Scientist: The target is a peptidase A2 domain-containing protein from the Terrabacteria group, possibly just one domain of it. The site is mostly strands and their neighbouring loops, and the binder is a nanobody.

Target sequence: MGTFYWPLEVSSPDGSRWETVSALVDTGASHTVLPASMLRRLGVVPFRTVLYRIGDGRRVEREIGETKTRVNGLQATSIVVFGDEDIPPLLGAHTLQGILLVVDPVEERLVPTDALLL

Starting nanobody: QVQLQESGGGLVQPGGSLRLSCAASGRVSSKDLMSWFRQAPGKEREFVAVATGSGGRTFYADSVQGRFTVSRDDAKNTVYLQMNSLKPEDTAVYYCAILKAPYKSPSDQYWGQGTQVTVSA

Co-folded model of the target and the binder:
């Protein structure tokens, strides 16, 4: 369920270079998805292939990597999916949870949430 | 292609106000994100504020919440940053950015050249 666009900053793994994109906020996506060319340009190296279920129920294999992400000025390391070039970047649940943000669906924005140790 | 020109920076005393403007040439849609970033000497560039598309939604970094107001005038292709109650720690080069939505390539992310804001007694 993608609802609105939001600024997402993505770094090179060493944190020396950052790119900013408009990302579609989508809590139905397990991991943030970025164009593979962007991730390779930033020097992100895939370390695993994961099978994802997509919206029509089919499954697709995608490479994943990890790098720093920043939303609302708050930073965390995220799993990032090497995605197709022609779909919008998706800001996924793992990134939001790592940064401790949740969706306010009424105001269409990302707001702080409590950290949980349960 | 979009080109951006910031203006309105300058020297101001603590507690003062400035209004930054960023005019865009080229096509900007209501879905595109218009945002402000800043970079102080020796520091990383940091997010300041964003005006999202439809509905005029805005969001601010904690350090400027309640003091800065971002707005956009889509008819003039211009984004503004009203900065009130300025503090010395607001001293930075301020950049406007237009983030095309959806993102398709690096050429869809546009950055201005920056305008200097200096807050000192």

Colleague: All the structures and outcomes here are computed predictions, untested by experiment. Numbering runs sequentially along each chain and follows no antibody scheme.

Scientist: With K100->S and Q109->T in CDR3, does the nanobody retain, exceed or fall short of its starting binding?

Colleague: It is predicted to exceed it by far, and becomes the template for further changes. Position 100 keeps its backbone hydrogen bond to target S22. Q109 only grazes target T20 and V21, whereas T109 hydrogen-bonds to the backbone of T20. Binder L99 also gains contact with target S22. Shorter side chains may let the loop settle against this strand, though neither change can take the credit alone.

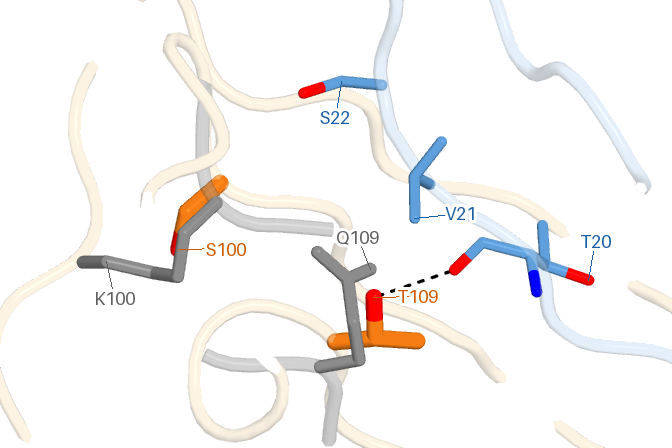
Q109->T and K100->S beside target T20, V21 and S22, with old side chains gray, new ones orange and target residues blue. Only one of the repeated predictions is pictured each time, with dashes for its possible hydrogen bonds; the text goes by what most predictions agree on, which may be fewer bonds.

Scientist: If the template acquires L33->M in CDR1 and F59->L in CDR2, which way does binding move?

Colleague: Sharply downward, the prediction says. In the template, L33 nestles against target Y5, W6, P7 and S22, and F59 against W6 and N72. The candidate has no reliable placement, so its contacts cannot explain the loss.

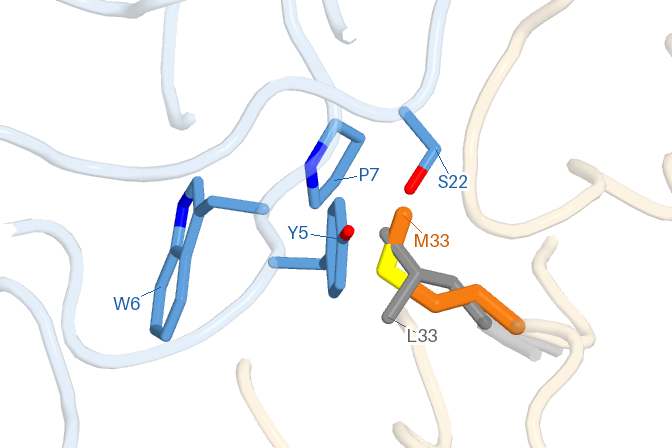
L33->M with target Y5, W6, P7 and S22.

Scientist: Does F59->T hurt binding?

Colleague: No, it is predicted to help, and this becomes the template. Threonine keeps contact with target W6 and gives up N72, while the binder's framework residue F47 gains target G73. A smaller side chain may let the framework sit closer to that loop.

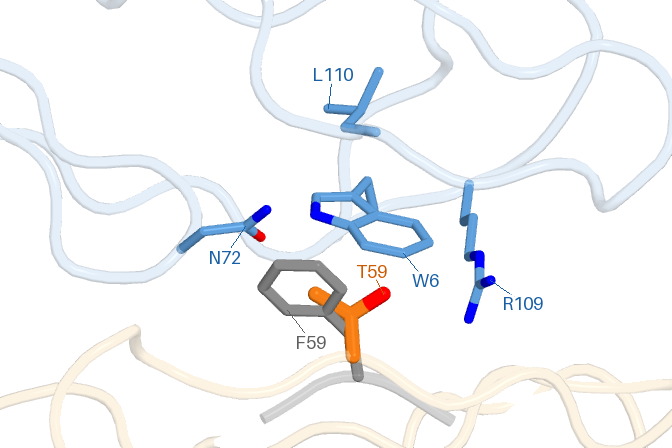
F59->T with target W6, N72, R109 and L110.

Scientist: Is Y103->I in CDR3 deleterious to binding?

Colleague: Yes, severely so in the prediction. Y103 lies against target V21 and P89 and makes a backbone hydrogen bond to S22. Isoleucine merely brushes target P88, and binder F37 loses target T20. The shorter, branched side chain probably cannot fill the ring's place.

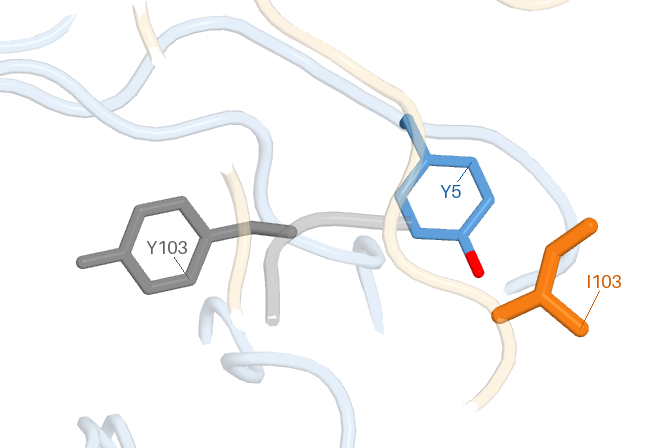
Y103->I near target Y5, with the old binder laid onto the new pose.

Scientist: With R57->K and T59->F in CDR2, is the candidate a stronger or weaker binder than the template?

Colleague: A much weaker one, as modelled. R57 rests on target E107, forms a salt bridge with it and hydrogen-bonds to its backbone. Lysine keeps the charge but only skims V106, E107 and E108, suggesting that arginine's broad, hydrogen-bonding tip matters. F59 touches target W6 and R109, but it undoes a favorable change and may share the blame.

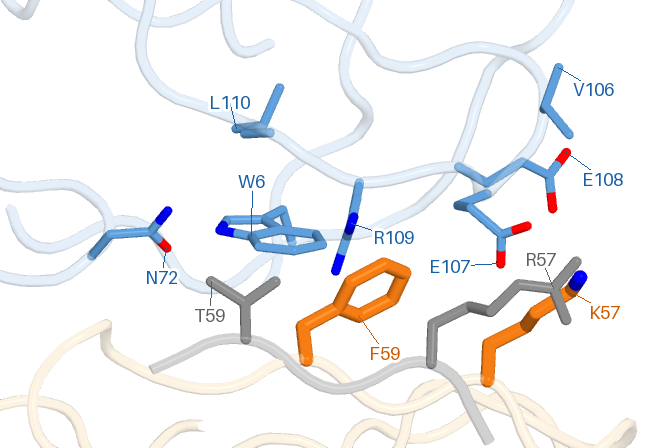
T59->F and R57->K with target W6, N72 and V106 through L110.

Scientist: Does a candidate with T59->K and S100->N match, exceed or fall short of the template's binding?

Colleague: It is predicted to fall far short. In the template, T59 meets target W6 and the S100 backbone bonds to target S22. No dependable arrangement emerges for the larger replacements, so the cause stays open.

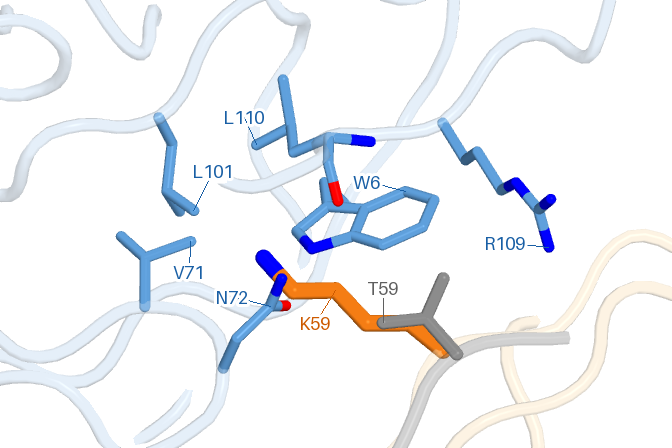
T59->K laid onto the earlier design's pose, near target W6, N72, R109 and L110.

Scientist: Suppose CDR3 acquires P102->I. Where does binding go?

Colleague: A long way down, by prediction. P102 sits against target Y5 and P88, while isoleucine finds no lasting contact. Both are nonpolar, so proline's compact ring and its restraint on the backbone are probably what count.

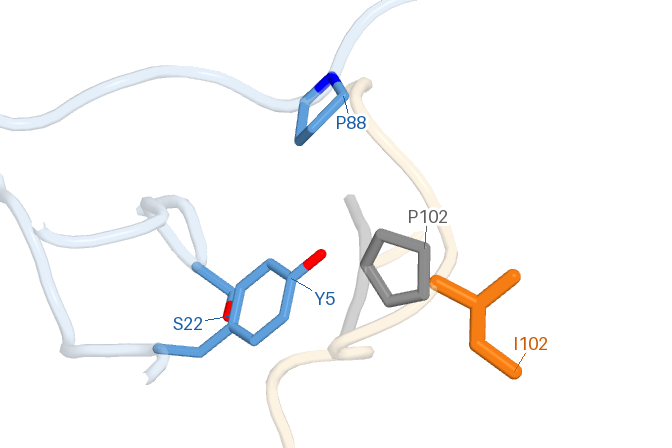
P102->I with target Y5, S22 and P88.

Scientist: Do T59->F and the CDR3 change P106->S hurt binding?

Colleague: Yes, they are expected to hurt it badly. F59 keeps target W6 and regains N72, but binder F47 loses target G73. Position 106 hardly reaches target R41 either way. Serine might loosen the loop, though the contacts don't show that.

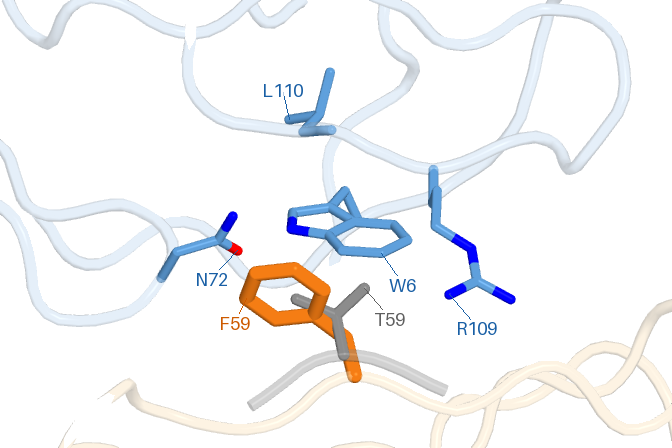
T59->F with target W6, N72, R109 and L110.

Scientist: Is T58->I in CDR2, together with S100->N, deleterious?

Colleague: Yes, the predicted damage is large. The template's T58 only grazes target R109, and S100 bonds to target S22. This candidate cannot be placed with confidence. That is true of both candidates carrying N100, which casts suspicion on asparagine without isolating it.

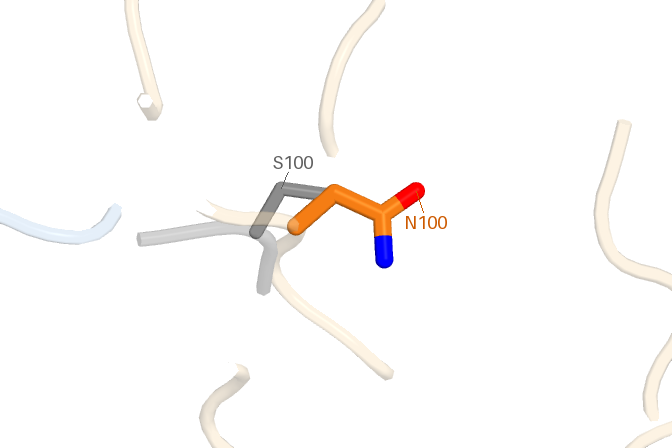
S100->N laid onto the earlier design's pose, with no target residue close enough to draw.

Scientist: Does A101->G in CDR3 make a stronger binder or a weaker one?

Colleague: A far weaker one, in the prediction. A101 leans on target Y5, whereas glycine holds no steady contact. Binder P102 loses Y5 too, although Y103 gains target P35. Removing the methyl group probably costs both a small nonpolar contact and some loop rigidity.

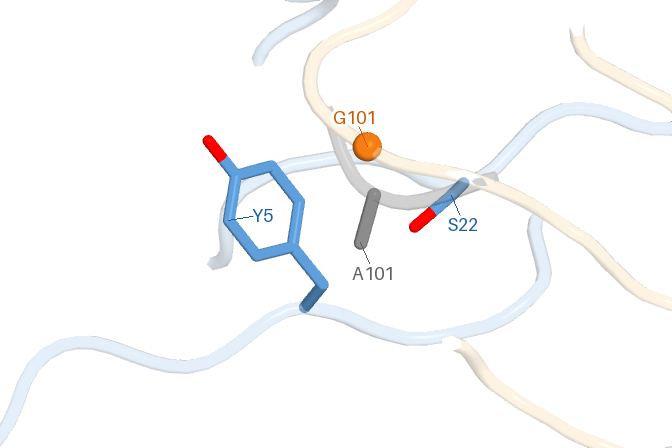
A101->G with target Y5 and S22.

Scientist: With T59->F and S100->A, is the template's binding retained, exceeded or reduced?

Colleague: Reduced, as computed. Alanine keeps the backbone bond to target S22, so that bond needs no serine hydroxyl, and binder L99 gains target V21. F59 again adds target N72 to W6, while binder F47 loses G73. The return to phenylalanine could account for the decline.

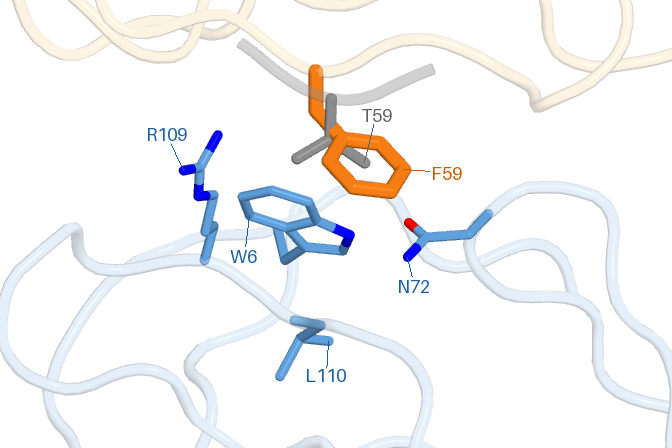
T59->F beside target W6, N72, R109 and L110.

Scientist: If the template takes on L33->F, which direction does binding move?

Colleague: Steeply downward, according to the prediction. Leucine fits among target Y5, W6, P7 and S22, and a rigid aromatic ring may be too bulky there. That is only an inference, since the candidate has no trustworthy bound position.

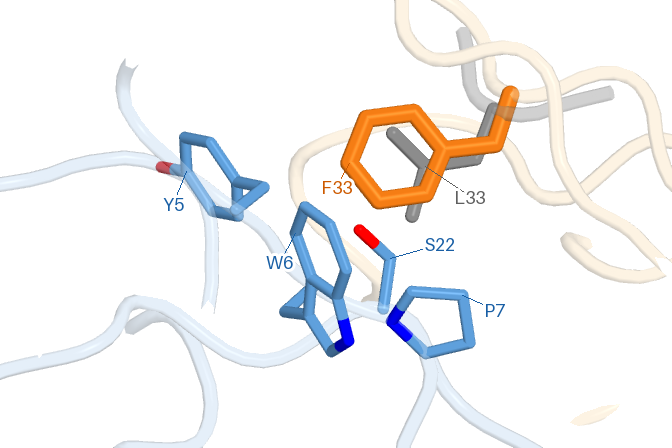
L33->F with target Y5, W6, P7 and S22.

Scientist: Do P102->Y and K104->R in CDR3 harm binding?

Colleague: Yes, predicted binding suffers greatly. Tyrosine loses proline's hold on target Y5 and P88, and position 104 trades a faint touch on target E85 for one on S37. Binder Y103 gains target P35, M38 and a hydrogen bond to R41, while F47 loses G73. The new contacts apparently fail to make up for the lost ones.

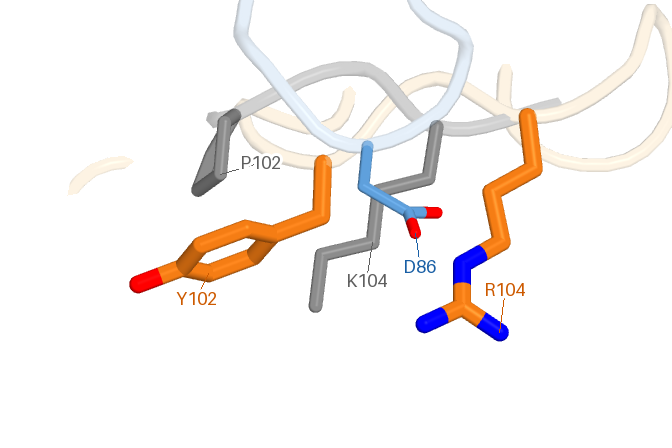
P102->Y and K104->R near target D86, with the old binder laid onto the new pose.

Scientist: Are S100->D and P102->F deleterious together?

Colleague: Yes, strongly, as modelled. Aspartate loses the backbone bond to target S22, and phenylalanine keeps target P88 but not Y5. Binder L99 gains target V21, and F47 loses G73. Either change could be responsible, though every replacement for P102 so far gives up Y5.

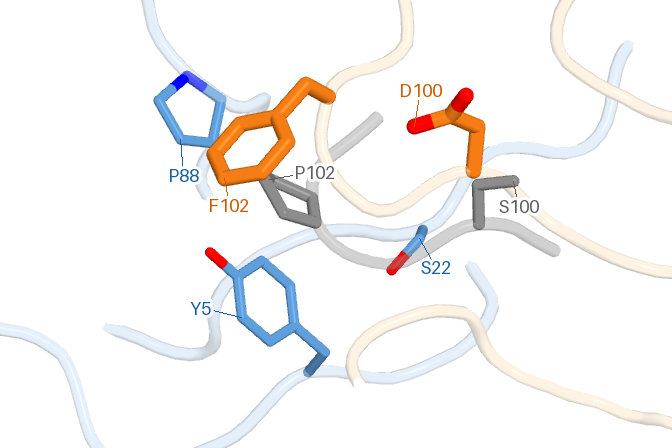
P102->F and S100->D with target Y5, S22 and P88.

Scientist: Which describes the candidate with L99->Y and Y103->V in CDR3, stronger or weaker?

Colleague: Much weaker is the prediction. The template's L99 covers target P7, T20 and S22, and Y103 covers V21 and P89. One change might crowd the interface while the other leaves a gap, but there is no credible pose to confirm either.

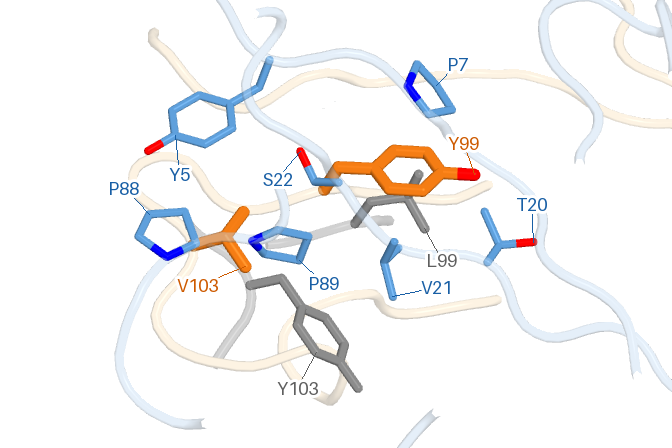
L99->Y and Y103->V with target Y5, P7, T20, V21, S22, P88 and P89.

Scientist: Does V50->H in CDR2 retain, exceed or fall short of the template's binding?

Colleague: It is expected to fall short by a wide margin. Valine makes a nonpolar contact with target P7. The larger, more polar histidine may suit that spot poorly, though its placement is too uncertain to tell.

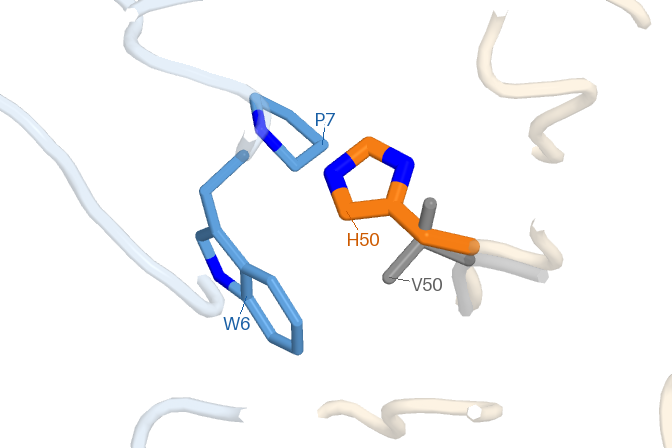
V50->H laid onto the earlier design's pose, with target W6 and P7.

Scientist: Which design comes out best overall?

Colleague: The one carrying F59->T, K100->S and Q109->T. It is predicted to bind far better than the start, with a confidently modelled interface.

Final sequence: QVQLQESGGGLVQPGGSLRLSCAASGRVSSKDLMSWFRQAPGKEREFVAVATGSGGRTTYADSVQGRFTVSRDDAKNTVYLQMNSLKPEDTAVYYCAILSAPYKSPSDTYWGQGTQVTVSA

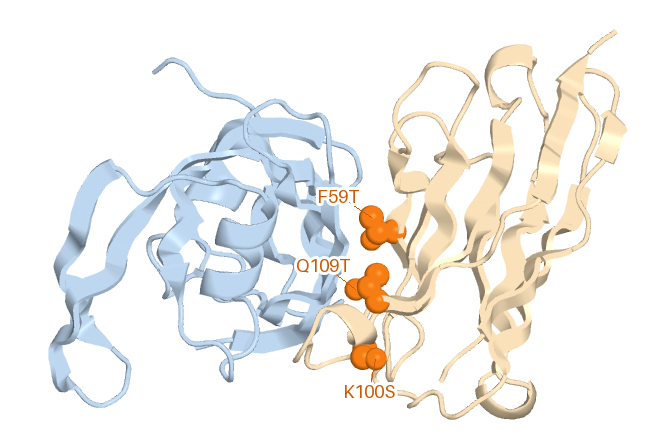
The whole final complex, with the target pale blue, the binder pale orange and side chains that differ from the start as orange spheres.

Scientist: So what does this target want from a binder?

Colleague: The predictions favor closely fitting nonpolar side chains around target Y5, W6 and P7, supplied by binder L33, V50, L99, A101 and P102, plus an aromatic Y103 against target V21 and P89. They favor short polar residues at binder 100 and 109, with hydrogen bonds along the target's T20 to S22 strand, threonine over phenylalanine at 59, and arginine at 57 facing target E107. The framework adds packing from F37 and F47 and a salt bridge from E44 to target R70, though none of those three is varied.

The predictions argue against a bulky ring at binder 33, histidine at 50, glycine at 101 and replacing P102 or Y103. Asparagine or aspartate at 100 and lysine at 57 also look unfavorable, although that evidence comes only from paired changes.